# Fitting an antibody to the toxin CcdB

Our target is CcdB, a toxin from Pseudomonadota whose family is known for poisoning DNA gyrase.

Here is its sequence: MARFDIFRMGDALVLDCQADLLSDLPTRIVVPLLPKQKAPPAKKVLNPIFRIDQAEYVLATEFVACVDRRELGAWIGTLSHCERDVVGALNLLLTGF

And here is our starting antibody Fv: VH: EVQLVESGGGLVQPGGSLRLSCAASGFTSSNYLVNWVRQAPGKGLEWVGQIIVSGSSVTTHYAESVKGRFTISRDDSKNSLYLQMNSLKTEDTAVYYCARNEGFPISGFEYWGQGTTVTVSS VL: DIVMTQTPLSLSVTPGQPASISCKSSQSLTLFEEMTFLNWVLQKPGQSPQRLIYEASNRASGVPDRFSGSGSGTDFTLKISRVEAEDVGVYYCMQFLSPPTFGQGTKLEIK

Let's look at the site, numbering each chain sequentially rather than by an antibody scheme. The heavy-chain loops cover target Trp75, Ile76, Ile52 and Asp53, and reach toward its N-terminus. The light-chain loops meet target Arg8 and a largely nonpolar patch around Leu13, Pro35 and Tyr57.

Every structure and binding outcome here is computed, not measured. Each mutant is built on, and compared with, the best design so far.

## 1. Heavy-chain I52W and S54Y

We begin in CDR-H2, where heavy-chain Ile52 rests against target Trp75 and heavy-chain Ser54 hydrogen-bonds to target Asp5. Swap in I52W and S54Y, and we get a far weaker predicted binder. No reliable pose emerges, but two bulky rings may crowd a spot that suits smaller side chains.

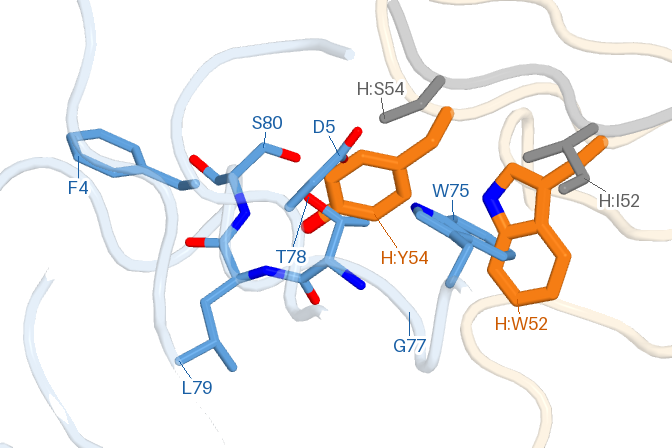
Heavy-chain I52W and S54Y on the earlier pose near target Asp5 and Trp75, with old side chains gray, new ones orange and target residues blue. The close-ups each come from a single predicted structure, whose polar contacts are dashed; the text follows the consensus of the predictions, so the two can differ.

## 2. Heavy-chain I106R and light-chain N58Y

Heavy-chain Ile106, in CDR-H3, leans on target Asp53, while light-chain Asn58, in CDR-L2, grazes target Gln54. For this mutant, the interface is predicted to bind far worse. Arginine beside an aspartate sounds attractive, but the geometry is too uncertain to explain the loss.

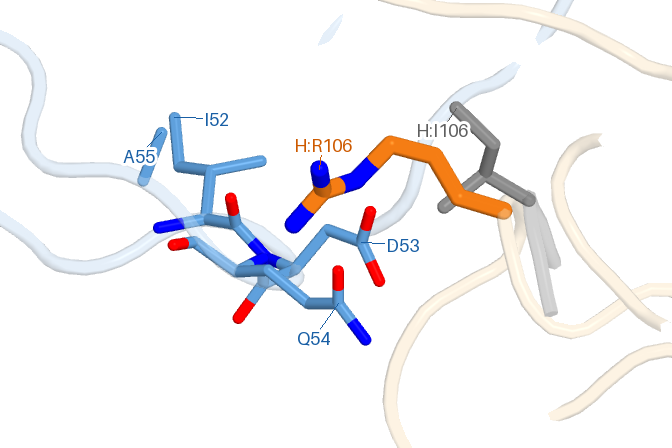
Heavy-chain I106R on the earlier pose, beside target Asp53 and Gln54.

## 3. Heavy-chain S57M and I106R

Now I106R, next to target Asp53, comes with S57M, replacing a CDR-H2 serine that hydrogen-bonds to the backbone of target Met1. Assuming the binder acquires both, we expect a much less stable complex. The pose is again unreliable. Suspicion falls on the shared arginine, though methionine also lacks serine's hydroxyl.

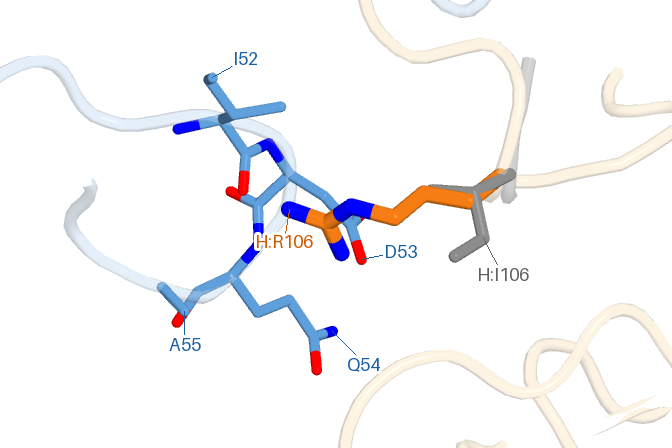
Heavy-chain I106R overlaid on the earlier pose, with target Ile52 through Ala55.

## 4. Heavy-chain I106Y and light-chain F32M

Heavy-chain Ile106 touches target Asp53, and light-chain Phe32, in CDR-L1, nestles among target Ala12, Leu13, Pro35 and Tyr57. Swap in I106Y and F32M, and predicted binding drops sharply. We can't place the new side chains confidently, but flexible methionine may cover that patch less well than a flat ring.

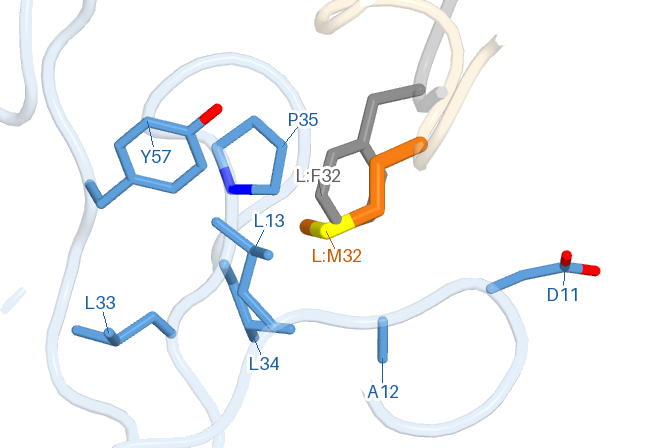
Light-chain F32M among target Ala12, Leu13, Pro35 and Tyr57.

## 5. Heavy-chain F104L and light-chain Y54I

Heavy-chain Phe104, in CDR-H3, lies against target Ile52, Asp53 and Gly77. Light-chain Tyr54, in the framework, only brushes target Gln54. For this mutant, the modelled interface binds far worse. Without a dependable pose, we can only suspect that leucine fills the ring's space poorly. We still hold the starting design.

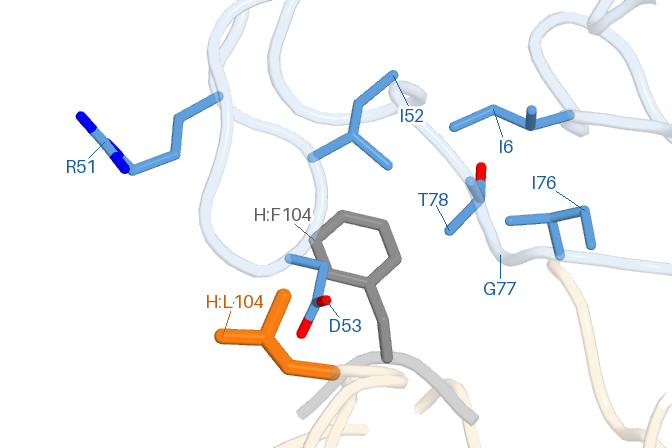
Heavy-chain F104L on the earlier pose, near target Ile52, Asp53 and Gly77.

## 6. Light-chain Y54S and L97Y

Light-chain Tyr54 skims target Gln54, and light-chain Leu97, in CDR-L3, sits against target Arg8. With Y54S and L97Y, the complex is predicted to be far more stable, and we carry both forward.

Light-chain Tyr97 keeps the packing and adds hydrogen bonds to target Arg8, including a backbone bond, to target Asp11 and to the backbone of target Gly10. Light-chain Ser54 makes no lasting contact. Elsewhere, heavy-chain Thr59 gains a hydrogen bond to the backbone of target Met1, and light-chain Met35 leaves target Leu13. Tyrosine's polar network is the likeliest explanation, though we can't separate the two mutations.

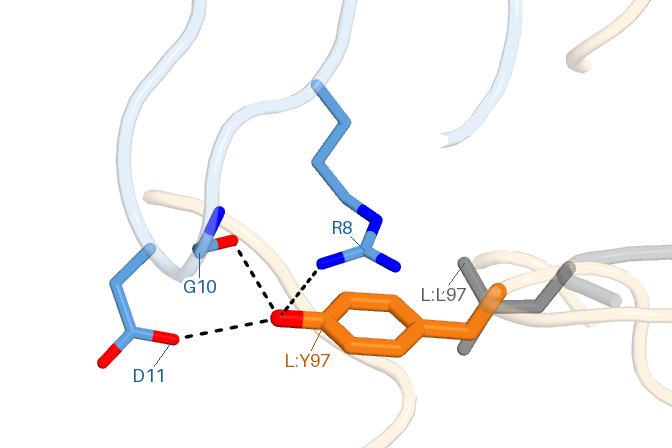
Light-chain L97Y with target Arg8, Gly10 and Asp11.

## 7. Heavy-chain L33E and E110D

Heavy-chain Leu33, in CDR-H1, presses on target Trp75, while heavy-chain Glu110, in CDR-H3, has no consistent target partner. Swap in L33E and E110D, and the binder ends up much weaker in the prediction. Its placement is uncertain, but burying a charge against tryptophan is plausibly costly.

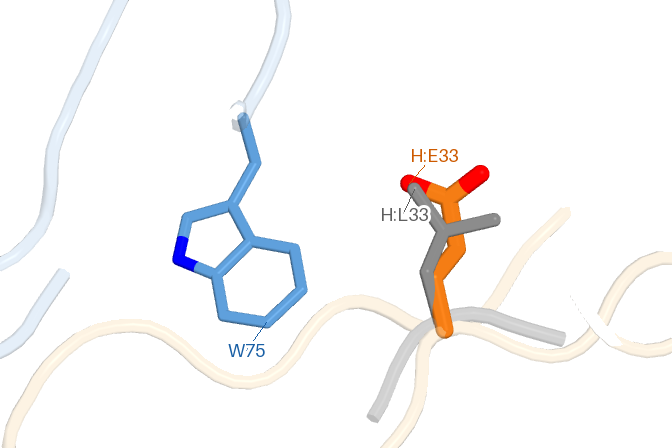
Heavy-chain L33E on the earlier pose, beside target Trp75.

## 8. Heavy-chain F104Y and light-chain Y97W

Heavy-chain Phe104 meets target Ile52, Asp53 and Gly77, and light-chain Tyr97 bonds to target Arg8, Gly10 and Asp11. For this mutant, the interface is predicted to bind better, making it the best design so far.

Heavy-chain Tyr104 trades target Gly77 for Ile76. Light-chain Trp97 keeps the packing and backbone hydrogen bond with target Arg8 but gives up the other bonds, and light-chain Leu31 gains target Ala12. Perhaps broader packing outweighs the lost polar contacts; either mutation could be responsible.

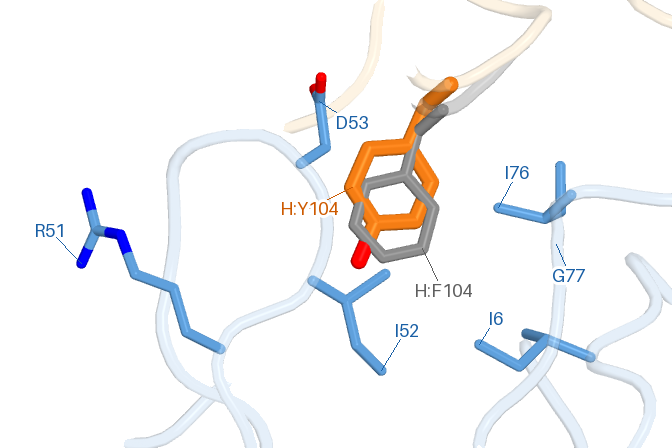
Heavy-chain F104Y with target Ile52, Asp53 and Ile76.

## 9. Heavy-chain Y32E and S107N

Now to the rim, where heavy-chain Tyr32, in CDR-H1, grazes target Trp75, and heavy-chain Ser107, in CDR-H3, grazes target Asp53. Assuming both change, we expect a less stable complex. The asparagine remains marginal, the glutamate finds no steady partner, and heavy-chain Asn31 loses target Thr78. The tyrosine may help hold its loop in shape.

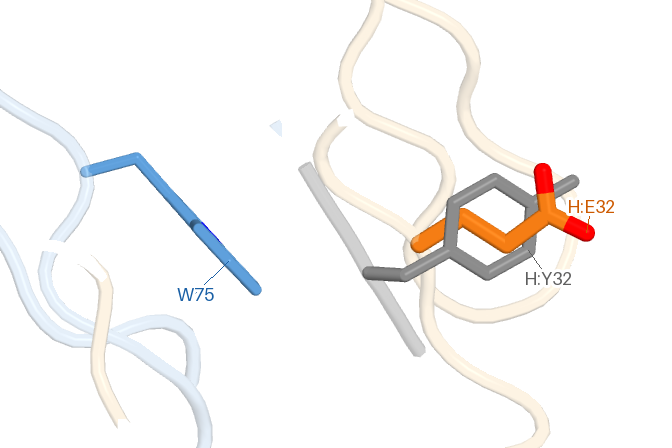
Heavy-chain Y32E near target Trp75.

## 10. Heavy-chain I52F and light-chain W97D

Heavy-chain Ile52 touches target Trp75, and light-chain Trp97 lies along target Arg8. Swap in I52F and W97D, and predicted binding is far weaker.

Yet the phenylalanine adds target Asp5 and Phe7, and the aspartate forms a salt bridge with target Arg8 and a hydrogen bond to the backbone of target Ala74. These may not repay the lost indole ring and backbone bond to that arginine.

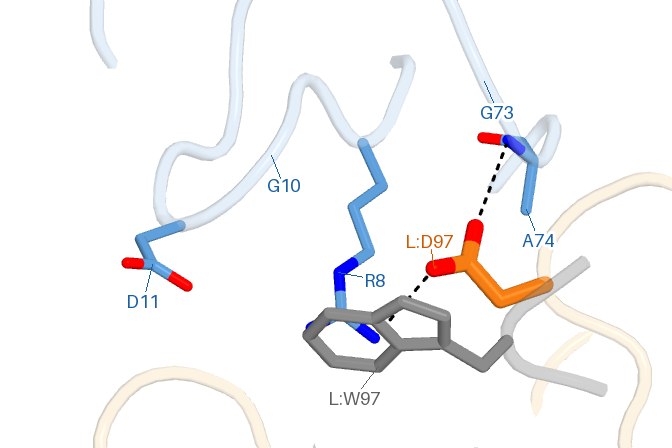
Light-chain W97D with target Arg8, Asp11 and Ala74.

## 11. Heavy-chain Y104N and light-chain E55L

Heavy-chain Tyr104 contacts target Ile52, Asp53 and Ile76, while light-chain Glu55, in CDR-L2, holds a like charge near that aspartate. For this mutant, computed binding is far worse.

Light-chain Leu55 now touches target Asp53, and light-chain Asn58 hydrogen-bonds to it. But heavy-chain Asn104 hardly reaches the target, and heavy-chain Asn31, Pro105 and Ile106 all lose contacts. Losing the ring probably outweighs any relief from repulsion.

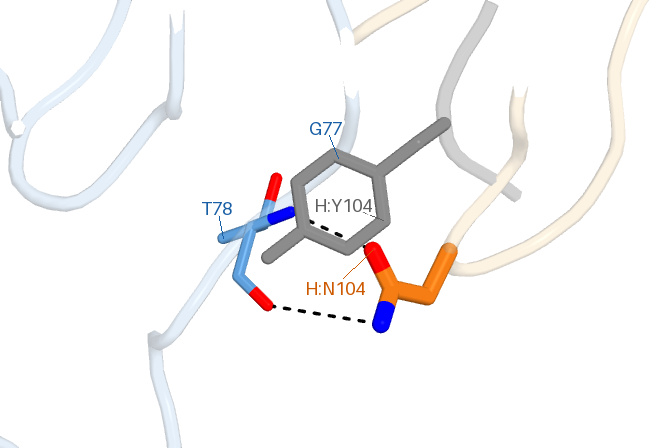
Heavy-chain Y104N near target Gly77 and Thr78, with the old binder laid onto the new pose.

## 12. Light-chain M35H and W97V

Light-chain Met35, in CDR-L1, rests on target Tyr57, and light-chain Trp97 on target Arg8. Give the binder M35H and W97V, and the modelled complex is much less stable. Histidine adds a hydrogen bond to that tyrosine. Valine still touches the arginine, but its smaller surface and the lost backbone bond may explain the drop.

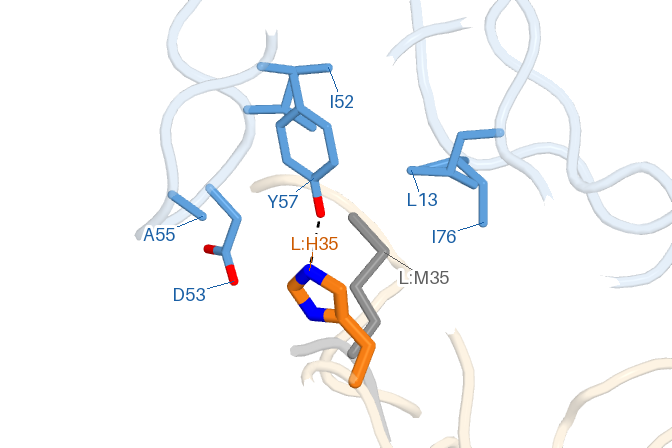
Light-chain M35H with target Leu13 and Tyr57.

## 13. Heavy-chain I52F and light-chain F37Y

Heavy-chain Ile52 sits against target Trp75, and light-chain Phe37, in CDR-L1, against target Arg8 and Ile76. Swap in I52F and F37Y, and we get a much weaker predicted binder. There is no trustworthy pose, but both side chains grow, so crowding is a reasonable guess.

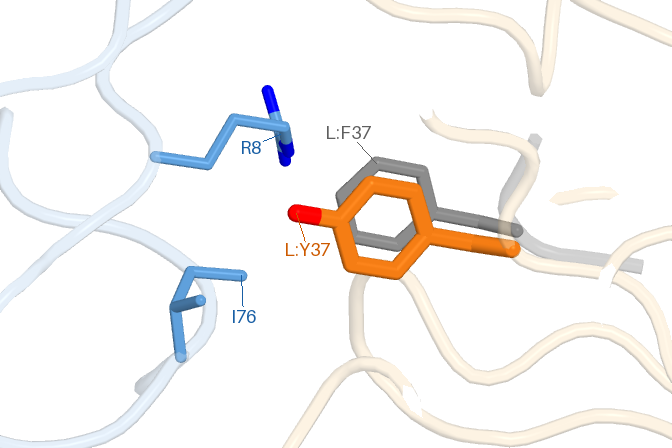
Light-chain F37Y on the earlier pose, with target Arg8 and Ile76.

## 14. Heavy-chain I106M and light-chain E55Q

Both positions face target Asp53: heavy-chain Ile106 touches it, and light-chain Glu55 shares its charge. For this mutant, the interface is predicted to bind far worse.

Glutamine hydrogen-bonds to the aspartate, but methionine shifts to target Ile76, and light-chain Phe32 loses a backbone hydrogen bond to target Lys38. Isoleucine's branched shape may matter, though these contacts don't fully explain so large a loss.

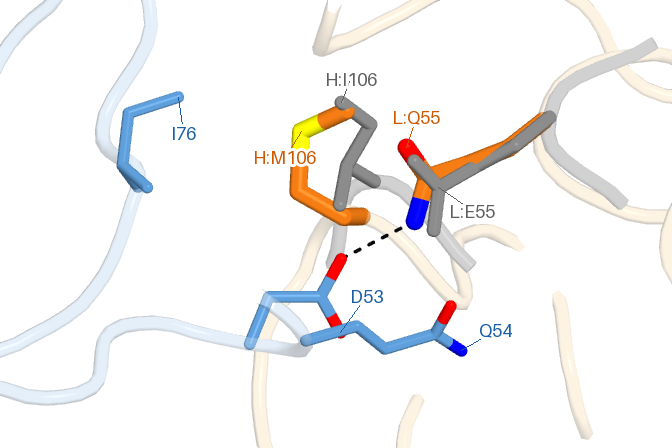
Heavy-chain I106M and light-chain E55Q with target Asp53, Gln54 and Ile76.

## 15. Heavy-chain Y32W and light-chain F37Y

Heavy-chain Tyr32 brushes target Trp75, while light-chain Phe37 contacts target Arg8 and Ile76. Assuming the binder acquires Y32W and F37Y, we expect a far less stable complex. Neither mutant carrying F37Y settles into a clear pose, suggesting the hydroxyl fits poorly, although we never see it alone.

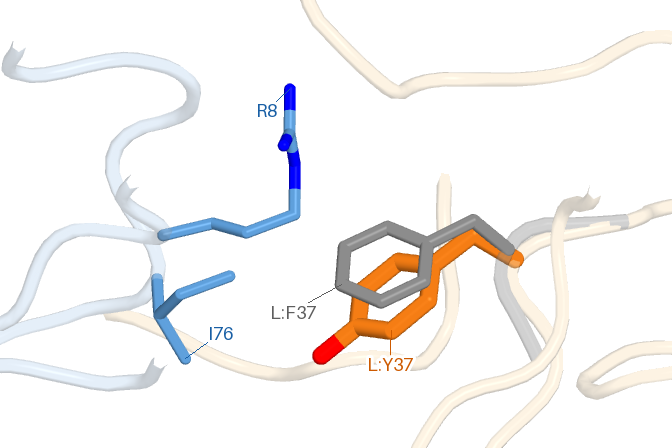
Light-chain F37Y overlaid on the earlier pose, beside target Arg8 and Ile76.

## 16. Light-chain F96W and W97Y

In CDR-L3, light-chain Phe96 just reaches target Ala74, and light-chain Trp97 holds target Arg8. Swap in F96W and W97Y, and predicted binding weakens.

The new tryptophan meets target Ile76, while the tyrosine keeps the arginine contacts and bonds to the backbone of target Gly10. However, light-chain Leu31 loses target Ala12, and light-chain Phe32 loses its bond to target Lys38, so CDR-L1 may be nudged aside.

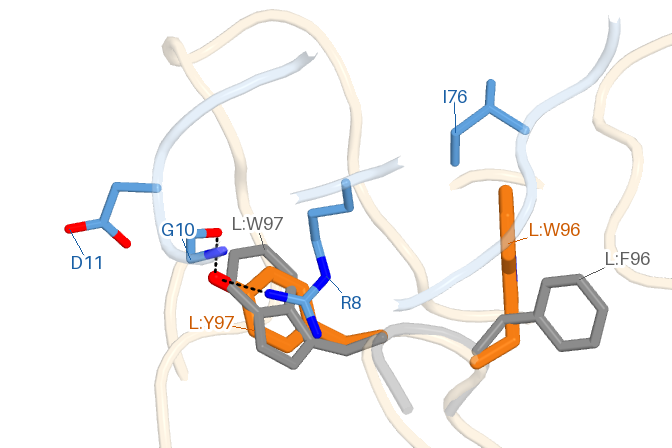
Light-chain F96W and W97Y with target Arg8, Gly10 and Ile76.

## 17. Heavy-chain Y104L and light-chain W97E

Heavy-chain Tyr104 spans target Ile52, Asp53 and Ile76, and light-chain Trp97 covers target Arg8. For this mutant, the modelled interface binds worse.

Leucine keeps only the aspartate contact, and glutamate trades the backbone bond for a salt bridge to the arginine. Heavy-chain Asn31 gains target Trp75 and light-chain Leu31 gains target Arg8, apparently too little to replace the rings.

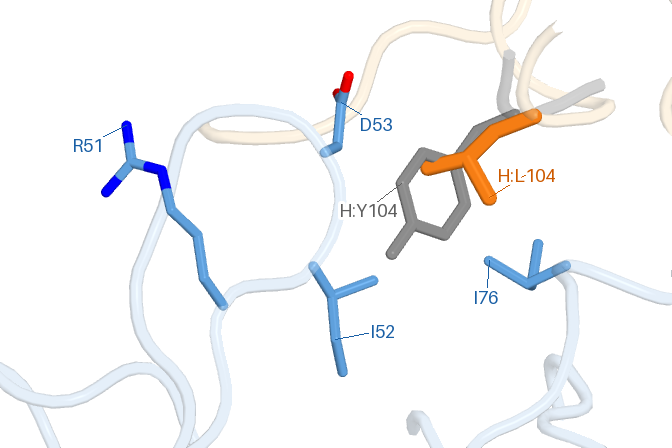
Heavy-chain Y104L with target Ile52, Asp53 and Ile76.

## 18. Heavy-chain N31I and S107T

Heavy-chain Asn31, in CDR-H1, rests on target Thr78, and heavy-chain Ser107 skims target Asp53. With N31I and S107T, the complex is predicted to be much less stable. The pose is too doubtful to say why, though branching near the backbone could strain either loop.

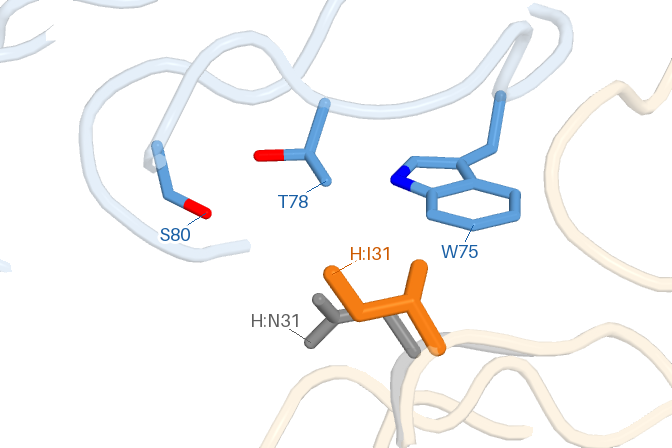
Heavy-chain N31I on the earlier pose, near target Trp75, Thr78 and Ser80.

## What CcdB wants from a binder

Our overall best is mutant 8, predicted to bind far better than the start. Relative to that start, it carries heavy-chain F104Y and light-chain Y54S and L97W.

Here is its sequence: VH: EVQLVESGGGLVQPGGSLRLSCAASGFTSSNYLVNWVRQAPGKGLEWVGQIIVSGSSVTTHYAESVKGRFTISRDDSKNSLYLQMNSLKTEDTAVYYCARNEGYPISGFEYWGQGTTVTVSS VL: DIVMTQTPLSLSVTPGQPASISCKSSQSLTLFEEMTFLNWVLQKPGQSPQRLISEASNRASGVPDRFSGSGSGTDFTLKISRVEAEDVGVYYCMQFWSPPTFGQGTKLEIK

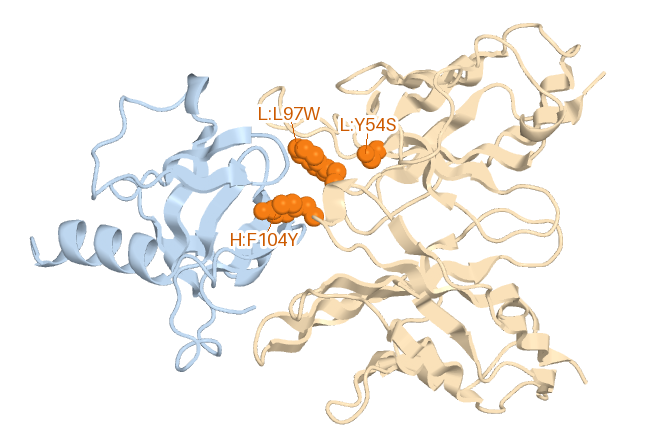
The final complex, with the target pale blue, the binder pale orange and side chains changed from the start as orange spheres.

So what do we take home? Because the mutations come in pairs, each lesson is an inference. The predictions favor large aromatic side chains at two positions: light-chain 97, where tryptophan lies against target Arg8 with a backbone hydrogen bond, and heavy-chain 104, where tyrosine spans target Ile52, Asp53 and Ile76.

Around these, they favor keeping a nonpolar fit: heavy-chain Leu33, Ile52 and Pro105 on target Trp75, heavy-chain Ile106 beside target Asp53, light-chain Phe32 on the patch around target Leu13, and light-chain Phe37 against target Arg8 and Ile76. Small hydroxyl-bearing residues in CDR-H2 supply hydrogen bonds to target Asp5 and Met1.

They disfavor extra bulk or negative charge around target Trp75, a hydroxyl at light-chain 37, and smaller replacements for the key rings. Even a salt bridge to target Arg8, or relief of the repulsion at target Asp53, brings no net predicted gain when the existing packing is disturbed along with it.